Editing a nanobody against a bacterial DNA-binding protein

Our target is a bacterial DNA-binding protein, or possibly one domain of it: MSEALRIVCDTNTLISYLLLPNSVSSIAVRKAFERGVLLVSESTLNELADVLSRPKFDRYISLEDRQAFFRLFSRMYERVHIVYPVNACRDPKDNQFLEVAVNGGASIIISGDADLLVLHPFQGISILTAAQFNAL

Our starting binder is a 119-residue nanobody: QVQLQESGGGLVQSGGSLRLSCAASRNISDFSIMGWYRQAPGNQRELVASIFSFGLTNYVDSVKGRFTISRDIAENTVYLQMNSLNPEDTAVYYCKGNIVGGGDGYEYWGKGTQVTVSS

The site is mostly helical. The target offers a hydrophobic surface built from Y17, L18, L19, L20, P21, I61, A68, F69, L72 and M76, along with polar N22, Y60 and S62, basic R59 and R71, and acidic E64 and D65.

All structures and binding outcomes here are computed, and would need experiments to confirm them. Residues are numbered sequentially along each chain, without antibody numbering. Every edit is to the binder, and each mutant is made from and compared with the parent, the best design so far.

1. We begin with S29→D in CDR1 and Y106→W in CDR3. S29 grazes target P21 and N22, while Y106 rests on target R59 and Y60. With these edits installed, the nanobody is predicted to be an inferior binder. D29 stays peripheral, and W106 keeps the packing and adds a hydrogen bond to the R59 backbone. The contacts do not explain the loss, and we keep the parent.

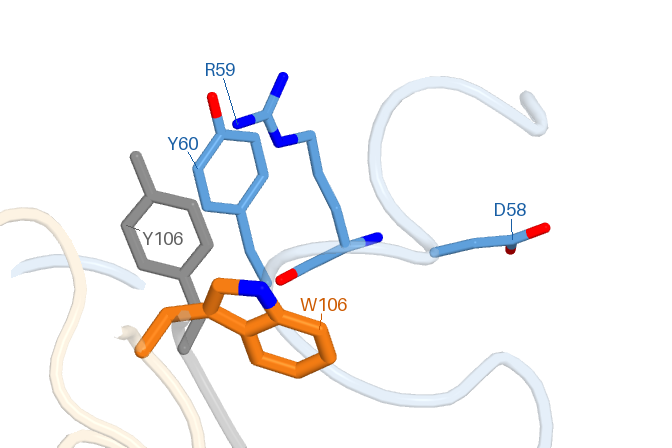
Y106→W beside target R59 and Y60, with the old side chain gray, the new one orange and target residues blue. Each close-up shows one of several predicted models, with close polar atoms joined by dashes; the description keeps to bonds found in a majority of the models.

2. Next come F52→W, N98→R and Y106→D. F52, in CDR2, lies against target L18, A68 and F69. In CDR3, N98 hydrogen-bonds to the target's Y60 backbone, and Y106 meets R59 and Y60. The computed outcome, against the parent, is a large loss. No reliable pose emerges, so crowding at 52 and a broken backbone bond at 98 are only possibilities.

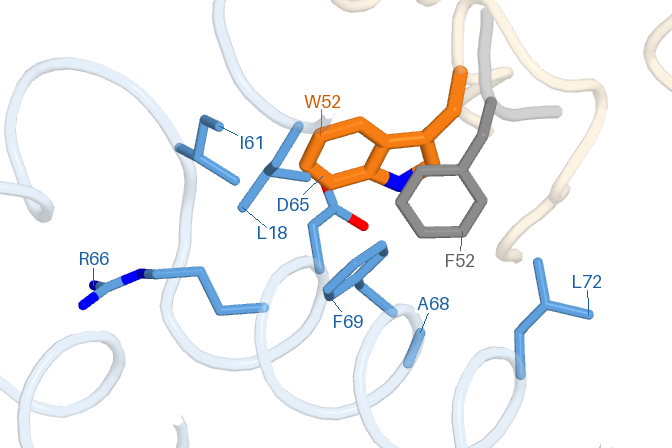
F52→W among target L18, A68, F69 and L72.

3. Now we pair S29→Y, at the rim near target P21 and N22, with F52→G, at the ring contacting target L18, A68 and F69. The change sharply decreases predicted affinity, and the binder cannot be placed with confidence. Glycine would plausibly leave that hydrophobic patch uncovered, although the tyrosine may contribute.

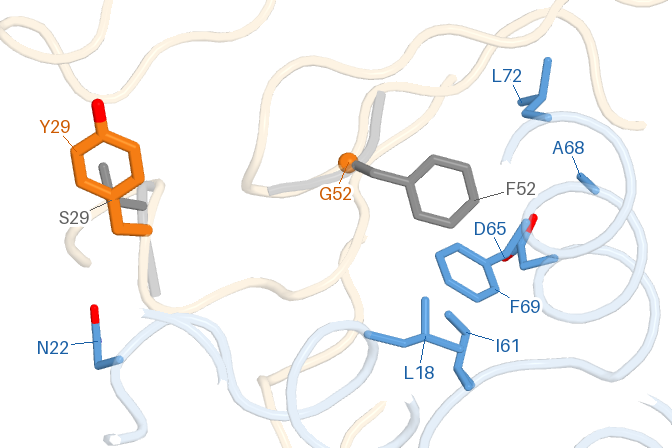
F52→G and S29→Y laid onto the parent's pose, near target L18, N22 and F69.

4. Further along CDR2 are S53→D and F54→G. S53 sits against target P21, and F54 against Y17 and F69. This mutant shows far poorer modelled binding, with no dependable pose. Removing a ring while putting a charge beside a nonpolar surface could cost twice over.

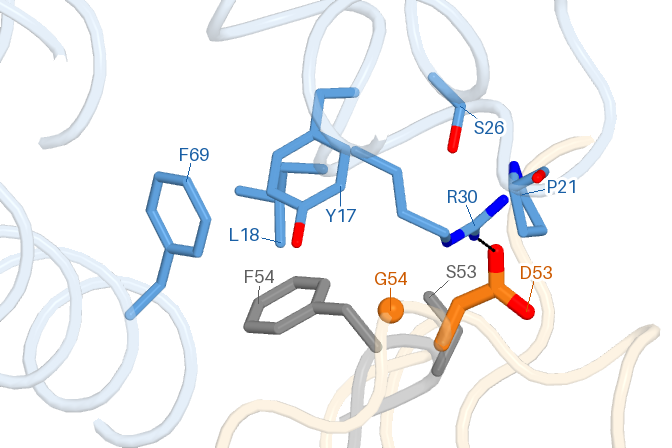
S53→D and F54→G near target Y17, P21 and F69.

5. Here we combine I33→V, S53→G and G101→R, one in each CDR. I33 contacts target I61 and D65, S53 contacts P21, and G101 has no lasting partner. The predicted interaction benefits, and this mutant becomes the parent. V33 keeps both contacts, G53 only skims P21, and R101 finds no steady partner. Elsewhere, binder F52 gains target D65 and L72, the G103 backbone bonds to target R59, and Y106 loses its packing. Smaller side chains may let the loops settle differently, but no single edit can take the credit.

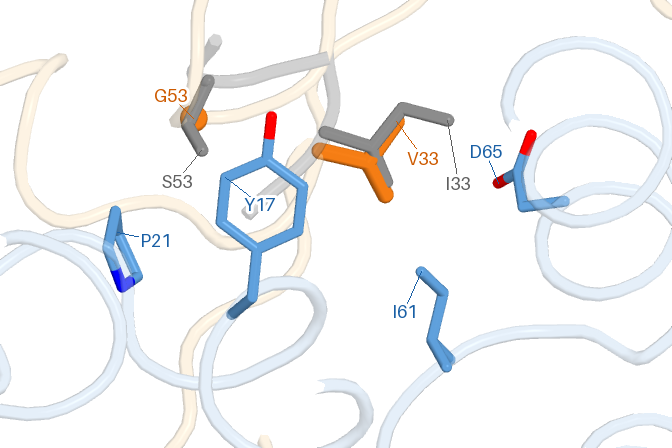
I33→V and S53→G with target P21, I61 and D65.

6. On this parent we try G53→I, F54→L and N98→W. G53 skims target P21, F54 covers Y17, L18 and F69, and N98 bonds to the Y60 backbone. With these installed, we expect a far inferior binder. The pose is uncertain. Added bulk at 53 and 98 may not fit, and tryptophan is unlikely to reproduce the small amide's hydrogen bond.

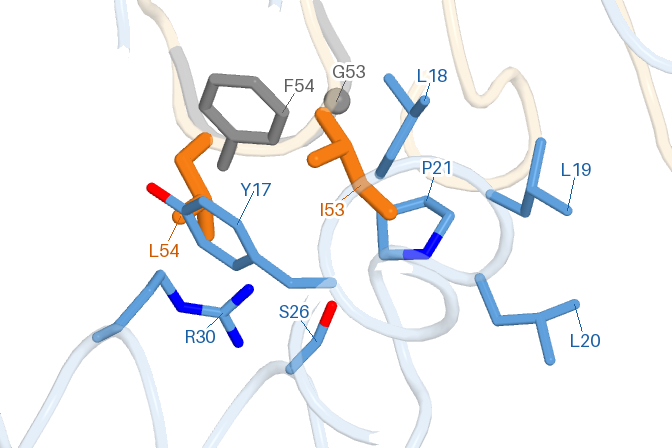
F54→L and G53→I laid onto the parent's pose, by target Y17, L18 and P21.

7. Consider two acidic positions, with D30→S in CDR1 and D104→K in CDR3. D30 hydrogen-bonds to target N22, and D104 forms a salt bridge with target R59. The predicted result is a large loss. Both replacements make only glancing contact. Serine may be too short to reach N22, and lysine brings a like charge toward R59, but we cannot separate the effects.

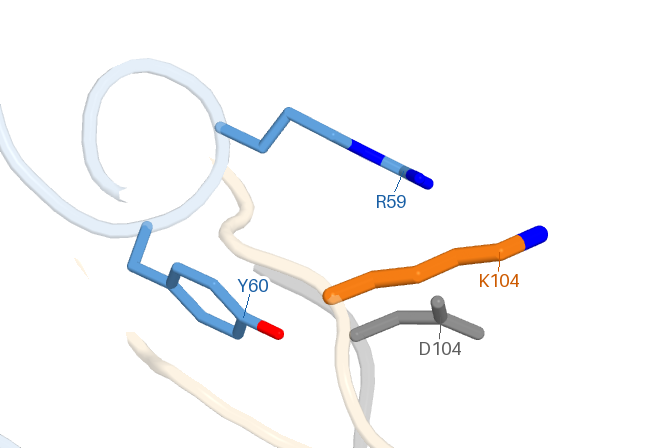
D104→K beside target R59 and Y60.

8. Back in CDR2, we make F54→I and T57→K. F54 lies on target Y17, L18 and F69, while T57 brushes L72. The change increases computed affinity, and both edits carry forward. I54 meets Y17, P21 and F69, K57 still only brushes L72, and binder L56 gains F69. A branched aliphatic group may suit this patch better, though it is not tested alone. The gain comes even though binder F52 loses L72, and G103 and D104 lose their bonds to target R59.

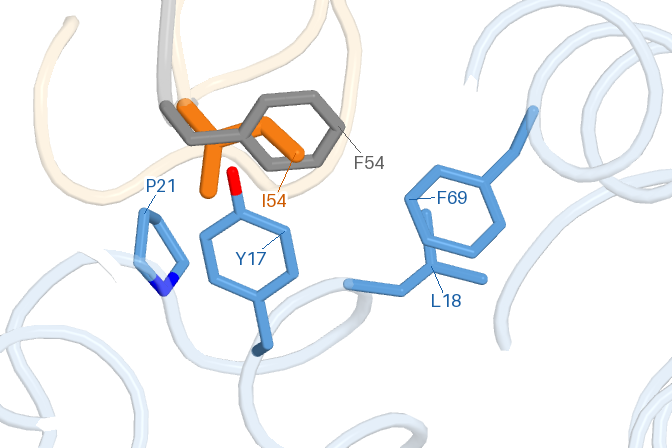
F54→I among target Y17, L18, P21 and F69.

9. Now take L56→V and Y106→S. L56, in CDR2, spans target F69, L72 and M76, while Y106 scarcely reaches R59. The mutant shows much poorer predicted binding. V56 holds only L72, S106 stays marginal, and binder I54 loses P21, although the D104 salt bridge returns. Valine's shorter reach is the likelier cause.

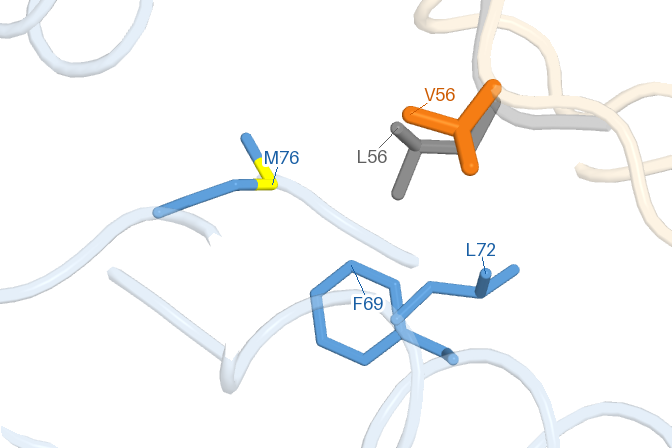
L56→V facing target F69, L72 and M76.

10. We turn to N58→E, K96→Y and Y106→W. N58, in CDR2, touches target A68 and hydrogen-bonds to R71. In CDR3, K96 pairs with target D65, and Y106 grazes R59. The modelled interaction suffers badly, leaving no trustworthy pose. Tyrosine cannot replace the salt bridge, and glutamate may be unwelcome near the target's acidic E64 and D65.

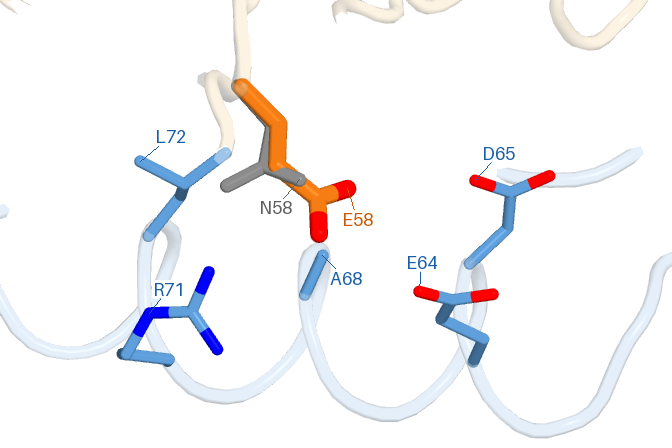
N58→E laid onto the parent's pose, near target E64, D65, A68 and R71.

11. The next pair is L56→S and N98→V. L56 covers target F69, L72 and M76, and N98 holds the Y60 backbone. With both in place, the binder is predicted to be far inferior, and its position is unresolved. Either could be responsible, since serine offers little hydrophobic surface and valine's side chain cannot hydrogen-bond.

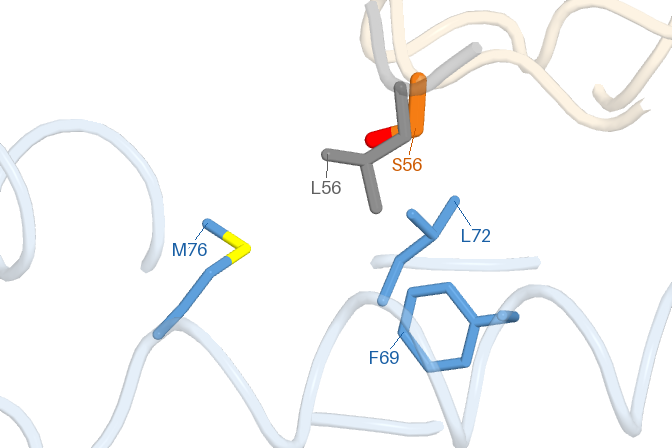
L56→S beside target F69, L72 and M76.

12. Now we make S32→Y and F52→R. S32, in CDR1, nestles against target L19 and I61 and bonds to the L19 backbone. F52 contacts target L18, D65 and F69. The computed outcome is a heavy loss, without a convincing pose. Tyrosine may overfill the serine's space, and arginine would bring charge onto a largely nonpolar patch, even with D65 nearby.

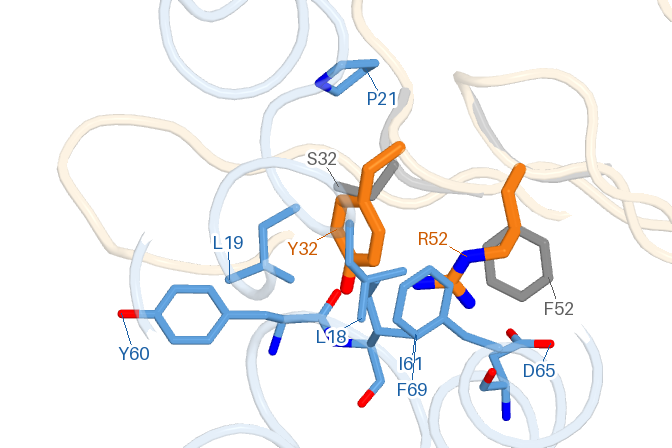
F52→R and S32→Y laid onto the parent's pose, among target L18, L19, I61, D65 and F69.

13. This mutant carries I54→Y, N98→F and G103→E. I54 rests on target Y17, P21 and F69, while N98 and the G103 backbone both hydrogen-bond to target Y60. The change greatly decreases predicted affinity. We have no reliable contacts to read, but all three residues grow, and the CDR3 edits may disrupt the hold on Y60.

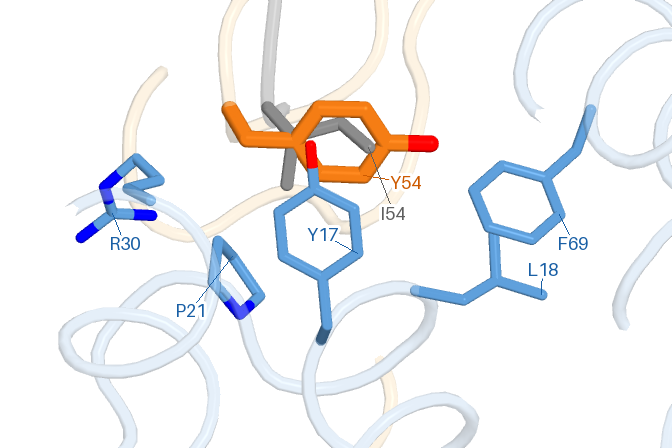
I54→Y near target Y17, P21 and F69.

14. We try I54→Y again, now with S29→N and F31→L in CDR1. I54 contacts target Y17, P21 and F69, while S29 and F31 lightly touch P21, and S29 also N22. The mutant shows far poorer computed binding. N29 and L31 remain marginal. Y54 keeps Y17 and P21 and bonds to the P21 backbone, but trades F69 for target S26 and R30. Binder S50 and G103 lose their bonds to target D65 and Y60, while other contacts form. Tyrosine may fit this spot poorly, though F31 could also matter for loop shape.

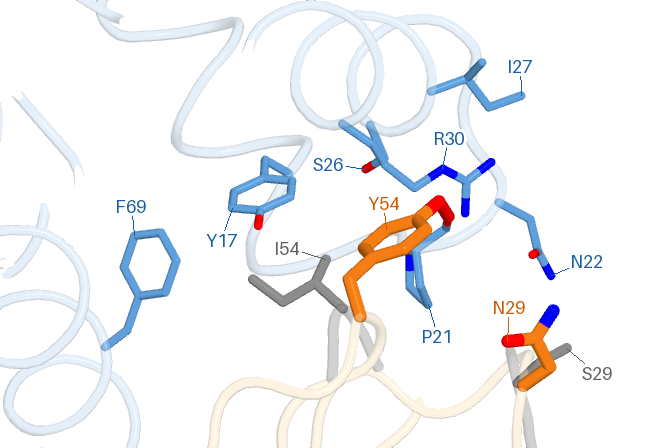
I54→Y and S29→N with target Y17, P21, N22, S26, R30 and F69.

15. Next are S29→V, F52→E and D104→M. F52 sits on target L18, D65 and F69, whereas S29 only skirts P21 and N22, and D104 skirts Y60. The predicted interaction suffers severely, and no clear pose results. The likeliest cause is glutamate, which replaces a hydrophobic ring with a negative charge beside D65.

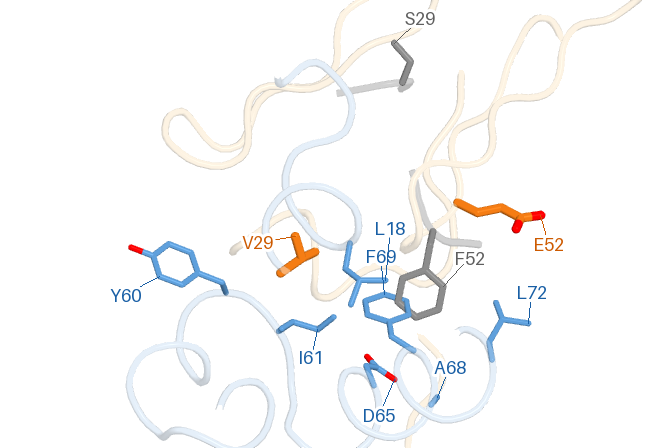
F52→E and S29→V, with target L18, D65 and F69.

16. Within CDR3 we make V100→I and D104→E. V100 leans on target L20 and Y60, and D104 brushes Y60. With these installed, we expect a roughly equivalent binder, so the parent stays. I100 adds target L19, while E104 only grazes R59 and Y60. This region seems to accept slightly larger side chains of the same chemistry without rewarding them.

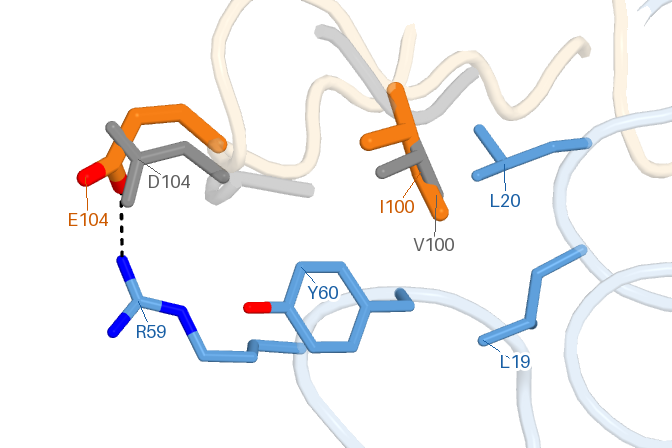
V100→I and D104→E by target L19, L20, R59 and Y60.

17. Now come I54→V and L56→A. I54 touches target Y17, P21 and F69, and L56 touches F69, L72 and M76. The modelled outcome, relative to the parent, is a loss. V54 no longer reaches F69, and A56 hardly meets L72. Binder F52 regains L72 and D104 its salt bridge, apparently too little to offset the thinner hydrophobic cover.

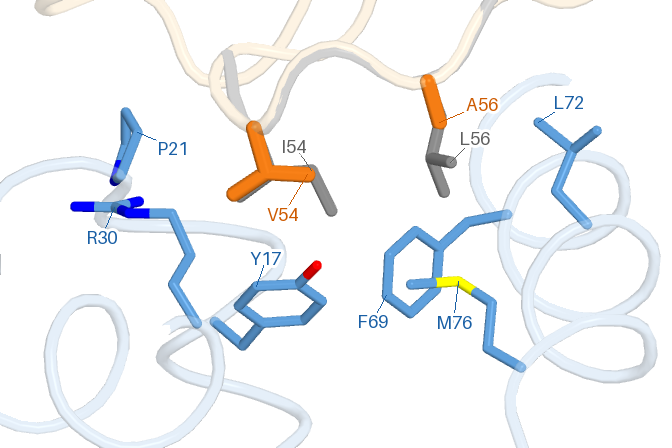
I54→V and L56→A facing target Y17, P21, F69, L72 and M76.

18. We pair S32→N with L56→M. S32 bonds to the target's L19 backbone and touches L19 and I61, while L56 spans F69, L72 and M76. The change decreases predicted affinity. M56 keeps the same partners, and N32 keeps the bond but trades I61 for P21. Binder S50 and G103 lose their bonds to target D65 and Y60, and I54 loses P21, while contacts with target R59 and L72 return. The longer side chains may nudge the interface into a less favorable fit.

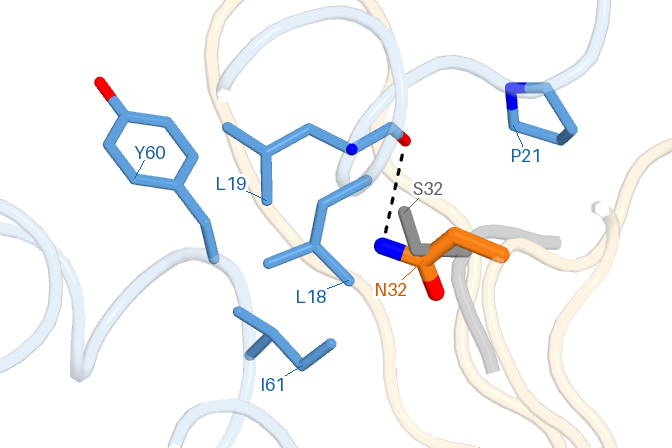
S32→N among target L19, P21 and I61.

The best design is therefore mutant 8, which carries I33→V, S53→G, F54→I, T57→K and G101→R and is predicted to bind far better than the start: QVQLQESGGGLVQSGGSLRLSCAASRNISDFSVMGWYRQAPGNQRELVASIFGIGLKNYVDSVKGRFTISRDIAENTVYLQMNSLNPEDTAVYYCKGNIVRGGDGYEYWGKGTQVTVSS

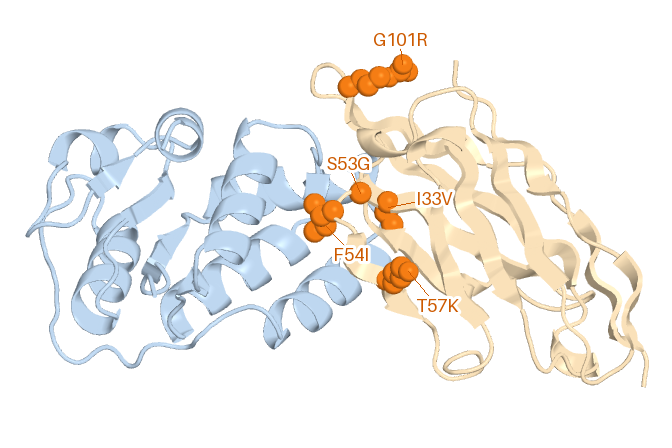
The whole final complex, with the target pale blue, the binder pale orange and side chains that differ from the start as orange spheres.

So what does this target want? The predictions favor a hydrophobic CDR2 gathered around target F69, with phenylalanine at binder position 52, isoleucine at 54 and leucine at 56, the last reaching target L72 and M76. They favor compact residues nearby: S32, V33 and G53. Around that core, binder K96 and S50 engage target D65, N98 and the G103 backbone hold target Y60, D30 bonds to target N22, and N58 to target R71. Framework L47 rests on target E64, and valine or isoleucine at binder 100 covers target L20.

Because the edits come in groups, each preference is an inference. With that caution, the predictions argue against replacing F52, shortening L56, putting glycine or tyrosine at 54, enlarging S32, or giving up the polar side chains at 30, 96 and 98. Nor do they reliably reward extra bonds to target R59, which appear in several mutants predicted to bind less well than their parent.